User: The target is a diguanylate cyclase from Enterobacter hormaechei, possibly a single domain of it: PIESTIDNFKSINDNWGHLVGDRVILAVVDIIKDSIRDNDIFARLGGEEFGLLLPDTDGKQAIAVAERIRQNVQQRTGPGYHYALPVKVTLSIGVCSAIQNNVNSNDIMRDVDEALYEAKHNGKNRIVIRQAECS

The starting design is an 87-residue minibinder: PTAVERYLQRLLELAEKAESGEELSQQDWKDLATIIHQLEPYLSREAFAQFIVELAETRAMPPGGERRRRAAQLIRRVMAAVRAHLQ

Co-folded model of the target and the binder:
């Protein structure tokens, strides 16, 4: 699974208001949906958090999808960009894939949450990958 | 009055505030951003995108006469563009 969050979303709301924040969410949703396949499962998990399940997708492919999403959000939002917003938008992304089919789903979700936390705290606008070897 | 007429009236108030020499408050900037986004259906895509660029650039300027002047100009150009669409 992949989890992502909009970087600095509280600051966007605080500086530009909740309507602009809503427009940011809509832009990100649009970009994610445009970046994935019909069989991929996309969900909004909270106000600024999104989840993605990629069936029949190995870890290398999952990283490529996550990087495509990250780049598209960065490249398509902000003043003068396709999604015209008064501020540039970026995502922090955590990726976790299971190497073995018997990996516990709670362990996978914990690992993806930790990956996302690390992405946010190591500078944002980046991907952190965990493989579910769960040592 | 219609929602558009209410937005145009609020824009007029903001423009007059800036023209009077008063800095727009943090809430005024949020109101301006909100109104421009709400008026998007009455703007060409090119005009909307340009107004968003000008909004971001103008707000980033230090407070002072030039920022106030540019804010007032932006607001009145938005009003004019919307009114032209309604005709």
């Amino acid at each position: 699974p992949i989890e992502s969050t909009i970087d600095n979303f509280k600051s966007i709301n605080d500086n530009w208001g909740h309507l602009v924040g809503d427009r940011v969410i809509l832009a990100v949703v649009d970009i994610i949906k445009d970046s994935i396949r019909d069989n991929d499962i996309f969900a909004r998990l909270g106000g600024e958090e999104f989840g993605l399940l990629l069936p029949d997708t190995d870890g290398k492919q999952a990283i490529a999808v996550a990087e495509r999403i990250r780049q598209n959000v960065q490249q398509r939002t902000g003043p003068g960009y396709h999604y015209a917003l008064p501020v540039k938008v970026t995502l922090s992304i955590g990726v976790c894939s299971a190497i073995q089919n018997n990996v516990n789903s709670n362990d996978i979700m914990r690992d993806v949450d930790e990956a996302l936390y690390e992405a946010k705290h190591n500078g944002k606008n980046r991907i952190v990958i965990r493989q579910a070897e769960c040592s | 009055p219609t929602a558009v007429e209410r937005y145009l009236q609020r824009l007029l108030e903001l423009a007059e505030k800036a023209e009077s020499g008063e800095e727009l408050s943090q809430q005024d900037w949020k109101d301006l951003a909100t109104i421009i986004h709400q008026l998007e259906p009455y703007l060409s895509r090119e005009a909307f995108a340009q107004f968003i660029v000008e909004l971001a650039e103008t707000r980033a300027m230090p407070p002072g006469g030039e920022r106030r002047r540019r804010a007032a100009q932006l607001i009145r150009r938005v009003m004019a563009a919307v009114r032209a669409h309604l005709q």

Where do they meet?

Model: Binder helices 2 and 3 cover two neighboring patches of the target. One is mostly helical and includes D14, N15, W16, G17, L19 and R23. The other is a loop presenting nonpolar P79, A84, L85 and P86. All structures and binding effects here are model predictions, not experimental findings.

User: With the starting design as the baseline, what does R45L+V53K+R59Y do?

Model: It is computed to be strongly unfavorable. In the baseline, binder R59 hydrogen-bonds to the target's N15 backbone and lies against W16, V53 meets target P79, and R45 grazes target H82. The mutant has no reliable placement, so its contacts are unknown. A charge beside proline or the loss of arginine's hydrogen bond could be responsible.

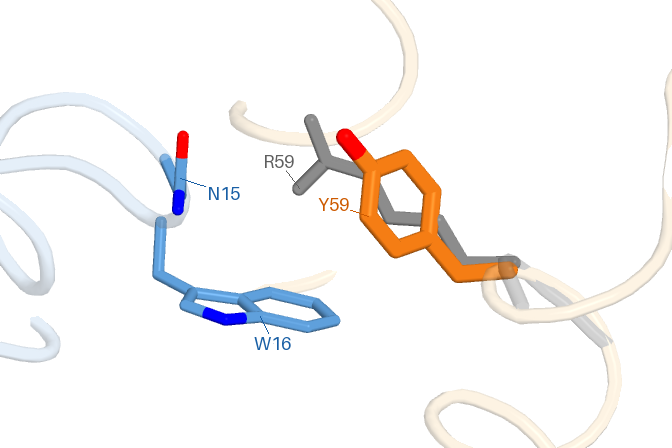
R59Y is overlaid on the baseline pose near target N15 and W16, with the old side chain gray, the new one orange and target residues blue. Here and below, any dashes link polar atoms that lie close in one sampled model; only those that persist from model to model count as bonds in the text.

User: What about K30Q+Q38L+R77K?

Model: This mutant is also computed to be strongly unfavorable. On helix 2, K30 hydrogen-bonds to the target's D14 backbone and touches N15, W16 and G17, while Q38 rests on target L19. R77, on helix 4, makes no lasting contact. No dependable pose emerges, and the two interface edits are the likelier causes.

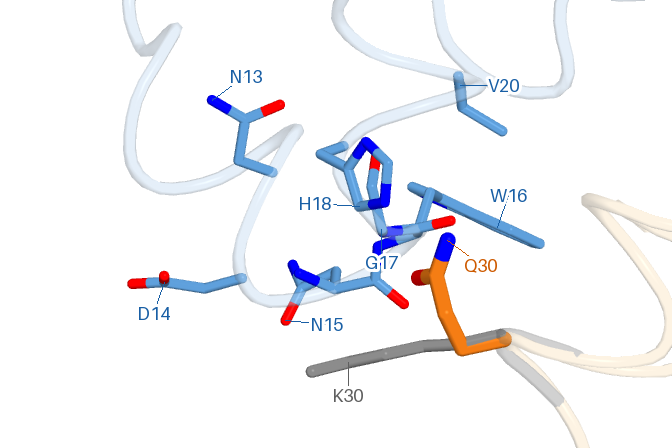
K30Q is overlaid on the baseline pose beside target D14, N15, W16 and G17.

User: How does I52L+R59L fare?

Model: The pair is computed to be unfavorable by a wide margin. Binder I52 normally fits against target A84, L85 and P86. Leucine branches differently, and at binder position 59 it cannot supply a side-chain hydrogen bond. Either could matter, but the mutant's docking is too uncertain to tell.

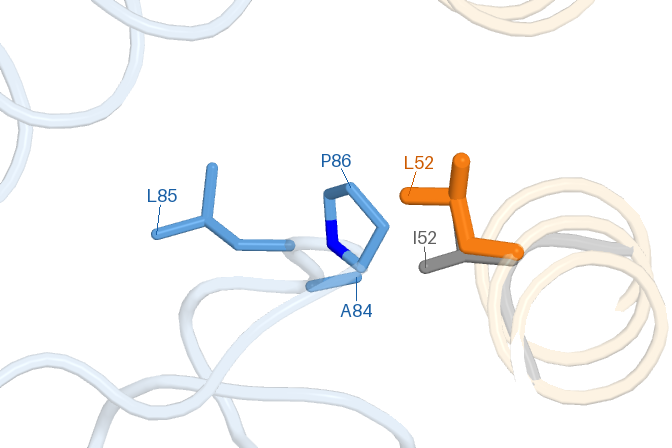
I52L is superimposed on the baseline pose with target A84, L85 and P86.

User: And F48L+V53I+R59I?

Model: These helix 3 edits are computed to be highly unfavorable. They shrink the side chain facing target A84, enlarge the one facing P79 and remove the hydrogen-bond donor to N15. Nonpolar replacements evidently do not guarantee a fit, though without a trustworthy pose the cause stays open.

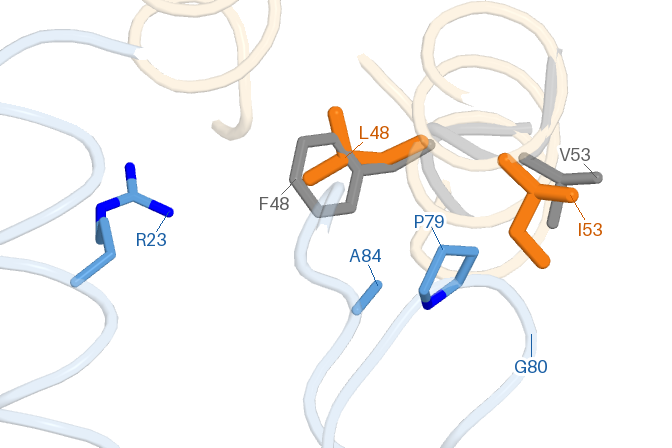
V53I and F48L are overlaid on the baseline pose near target R23, P79, G80 and A84.

User: What happens with Q38D+F48Q?

Model: The result is computed to be strongly unfavorable. Binder Q38 and F48 originally cover target L19 and A84, respectively. A short acid and a polar amide may cover these nonpolar residues poorly, but the new contacts cannot be assigned with confidence.

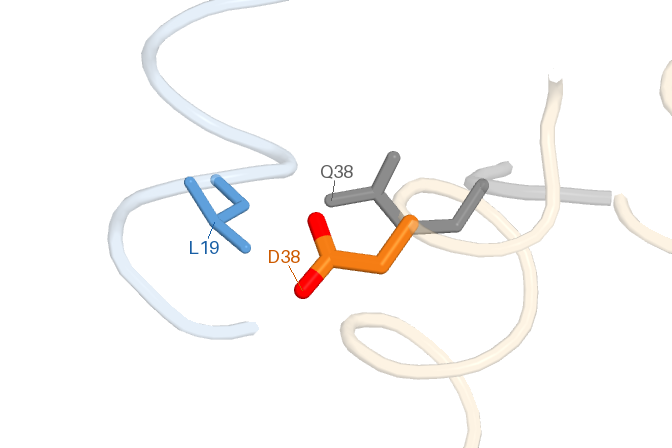
Q38D is shown beside target L19.

User: What does E40Y+A56F+R59L give?

Model: It is computed to be very unfavorable, with no settled pose. Tyrosine cannot keep binder E40's salt bridge to target R23, and phenylalanine may crowd target P79 and P86, where the small A56 sits. Binder R59's hydrogen-bonding group goes too, so there are several possible causes.

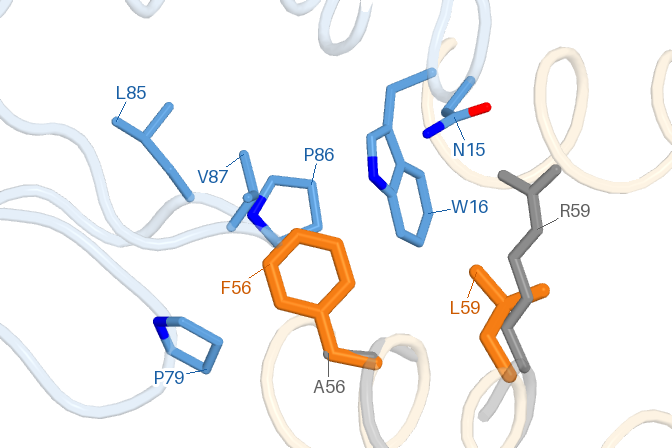
A56F and R59L are laid onto the baseline pose near target N15, W16, P79 and P86.

User: What about K30Y alone?

Model: That single edit is computed to be strongly unfavorable. A flexible, positive side chain that reaches the target's D14 backbone becomes a bulky neutral ring, and the binder can no longer be placed reliably. Position 30 matters, plausibly through charge, shape or both.

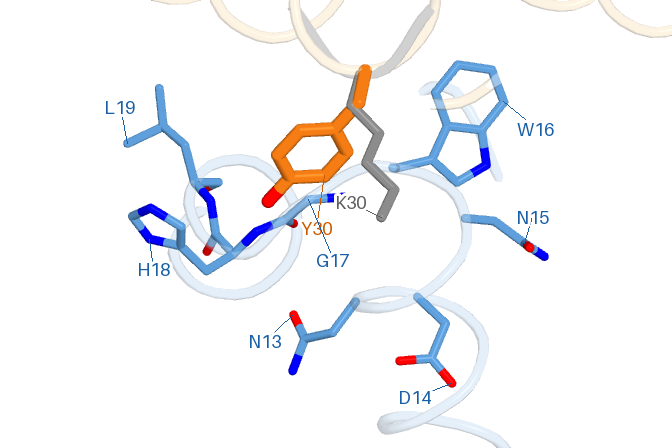
K30Y is overlaid on the baseline pose beside target residues N13 through L19.

User: How about R45S+I52P?

Model: This pair is computed to be heavily unfavorable. Binder R45 only brushes target H82, whereas I52 sits against A84, L85 and P86 of the target loop. Proline could distort helix 3 as well as lose that packing, making it the likelier culprit, although no clear pose supports this.

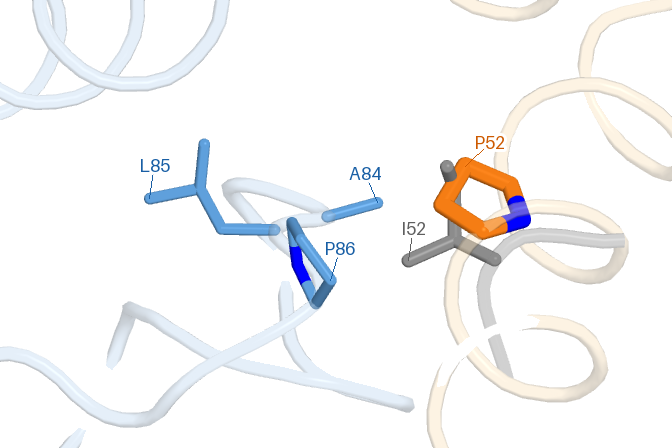
I52P is superimposed on the baseline pose at target A84, L85 and P86.

User: And H37W+E40G+I52N?

Model: Together they are computed to be strongly unfavorable. Binder H37 touches target R23 and shares a hydrogen bond with it involving backbone, while E40 pairs with its charge. The mutant adds bulk there, removes the acid and puts a polar residue against the nonpolar loop. Its placement is unresolved, and the effects cannot be separated.

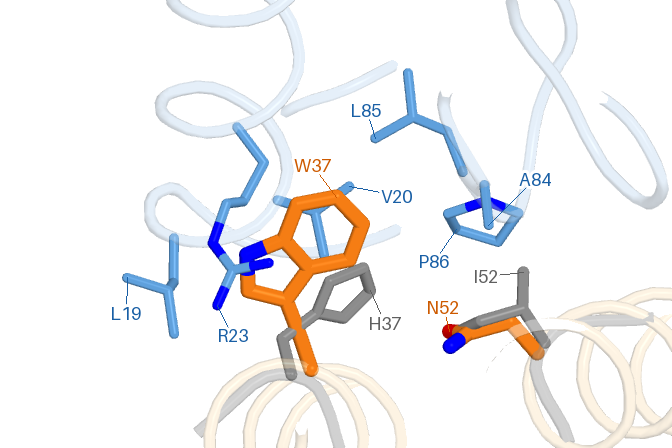
H37W and I52N are overlaid on the baseline pose near target V20, R23, A84, L85 and P86.

User: What does K30Q do by itself?

Model: Even alone, it is computed to be strongly unfavorable, leaving no credible pose. Glutamine can donate hydrogen bonds, but it is shorter than lysine and neutral. Taken with K30Y, this suggests that the target backbone around D14 prefers a long, positive donor.

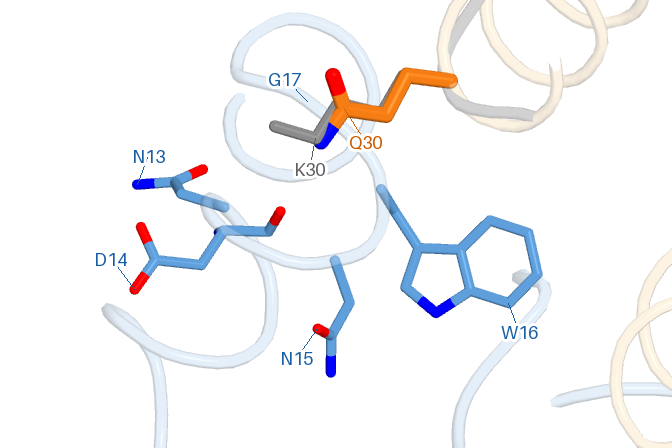
K30Q is laid onto the baseline pose beside target residues N13 through G17.

User: What about K30R+A56G?

Model: The combination is computed to be very unfavorable, so the starting design remains the baseline. Arginine keeps the charge near target D14 but changes its shape. Glycine removes the methyl group facing target P79 and P86 and may loosen helix 3. With the docking uncertain, neither edit can be blamed individually.

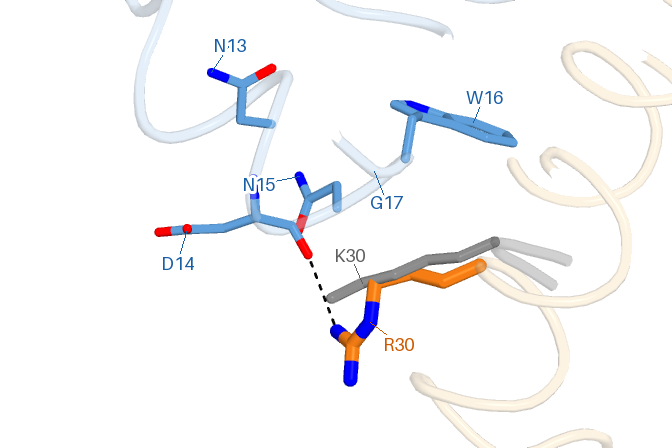
K30R is shown with target residues N13 through G17.

User: How does H37F+A56S+R59H fare?

Model: It is computed to be favorable and becomes the baseline. Binder F37 loses histidine's hydrogen bond but still touches target R23 and now reaches V20, L85 and P86, bridging both patches. S56 stays against target P79 and P86 and adds a hydrogen bond to the P86 backbone. H59 keeps contact with target W16 while giving up the bond to N15. Broader packing and the new hydrogen bond plausibly outweigh the losses, though no edit is isolated.

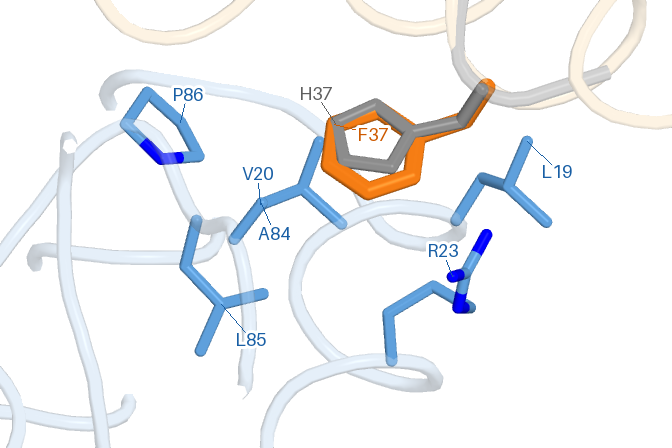
H37F is shown among target L19, V20, R23, A84, L85 and P86.

User: What does A49D do on that baseline?

Model: This edit is computed to be favorable and is carried forward. Position 49, on helix 3, only skims target A84 as either alanine or aspartate, so the contacts do not explain the gain.

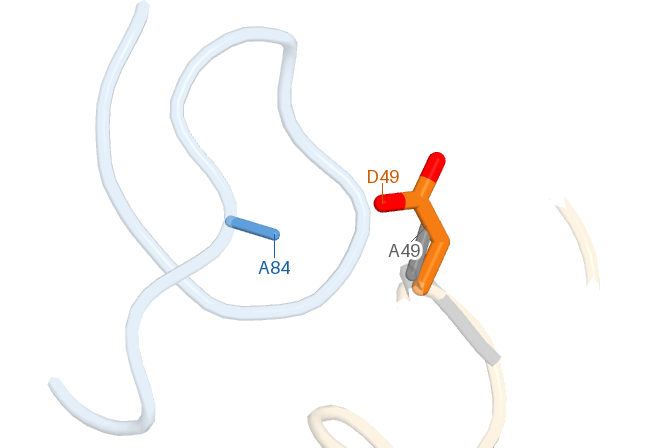
A49D is shown next to target A84.

User: And K30E+F37L+L55V?

Model: That mutant is computed to be strongly unfavorable, and the baseline stands. Binder E30 still touches target W16 and G17 but loses D14 and N15, consistent with a carboxylate being unable to donate a hydrogen bond. L37 keeps target V20 and R23 and regains the backbone hydrogen bond with R23, yet no longer reaches L85 or P86. V55 meets target W16 as leucine does.

Elsewhere, binder Q26 gains contact and a backbone hydrogen bond with target N15, while Q38 loses target L19 and I52 loses target P86. The cost appears spread over both patches.

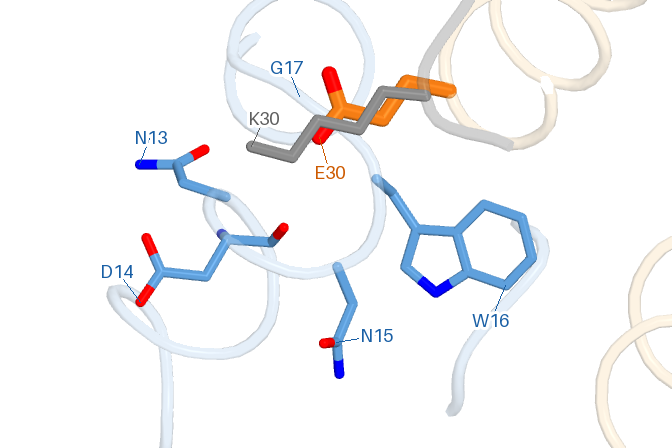
K30E is shown beside target residues N13 through G17.

User: What happens with K30R+Q38E?

Model: The pair is computed to be favorable, and both edits join the baseline. Binder R30 keeps lysine's hydrogen bond to the target's D14 backbone and its contacts from D14 through G17. E38 rests on target L19 as glutamine does. These unchanged contacts do not explain the gain or show which edit supplies it. Arginine is acceptable here, so the result for K30R+A56G may reflect the glycine or the different baseline.

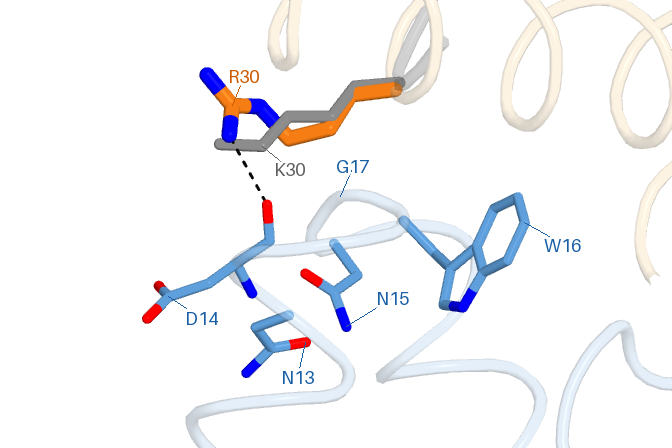
K30R is shown against target N13, D14, N15, W16 and G17.

User: What about F48W?

Model: It is computed to be roughly neutral, so the baseline keeps F48. Either ring lies against target A84, and binder H59 picks up contact with target N15 in the mutant. The larger ring seems tolerated without offering a clear benefit.

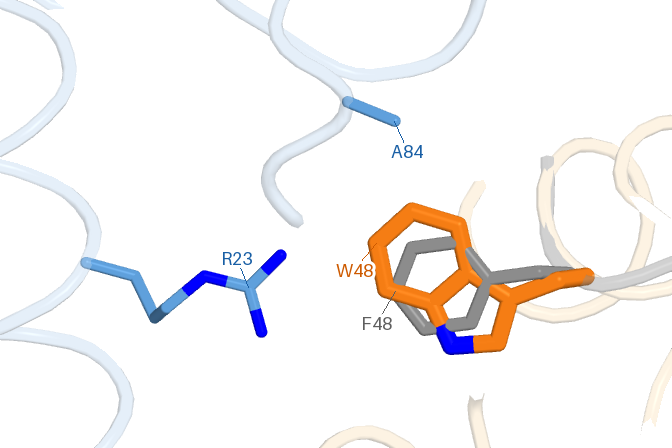
F48W is shown with target R23 and A84.

User: Which design is best overall?

Model: The one carrying K30R+H37F+Q38E+A49D+A56S+R59H: PTAVERYLQRLLELAEKAESGEELSQQDWRDLATIIFELEPYLSREAFDQFIVELSETHAMPPGGERRRRAAQLIRRVMAAVRAHLQ

It is computed to be far more favorable than the start, and its interface is predicted with confidence. In that model, binder Q26 and R45 also hydrogen-bond to the target backbone at D14 and H82, respectively.

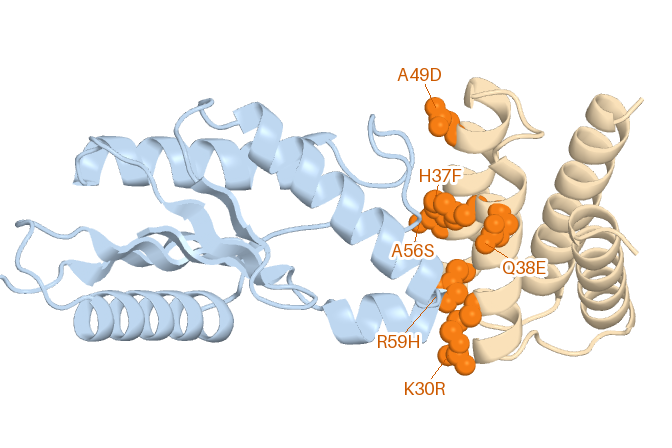
The final complex is shown with the target pale blue, the binder pale orange and the side chains that differ from the start as orange spheres.

User: What does this target want from a binder?

Model: The predictions favor a long, positive donor, lysine or arginine, at binder position 30, facing the target's D14 backbone. Single edits support that position's importance, while most other preferences are inferred from combinations. These include phenylalanine at 37 to span target V20, R23, L85 and P86, isoleucine at 52 and valine at 53 against the loop, and a small serine at 56 to bond with the target's P86 backbone.

Around that core, the favored binder has an aromatic ring at 48, E40 paired with target R23, T34 and E38 over target L19, and A33, L55 and H59 around target W16. Aspartate at 49 is favored for unclear reasons.

The predictions argue most directly against glutamine or tyrosine at 30. With less certainty, they also discourage an acid there, leucine at 37, proline or a polar residue at 52, glycine or a bulky ring at 56, and removing the acid at 40.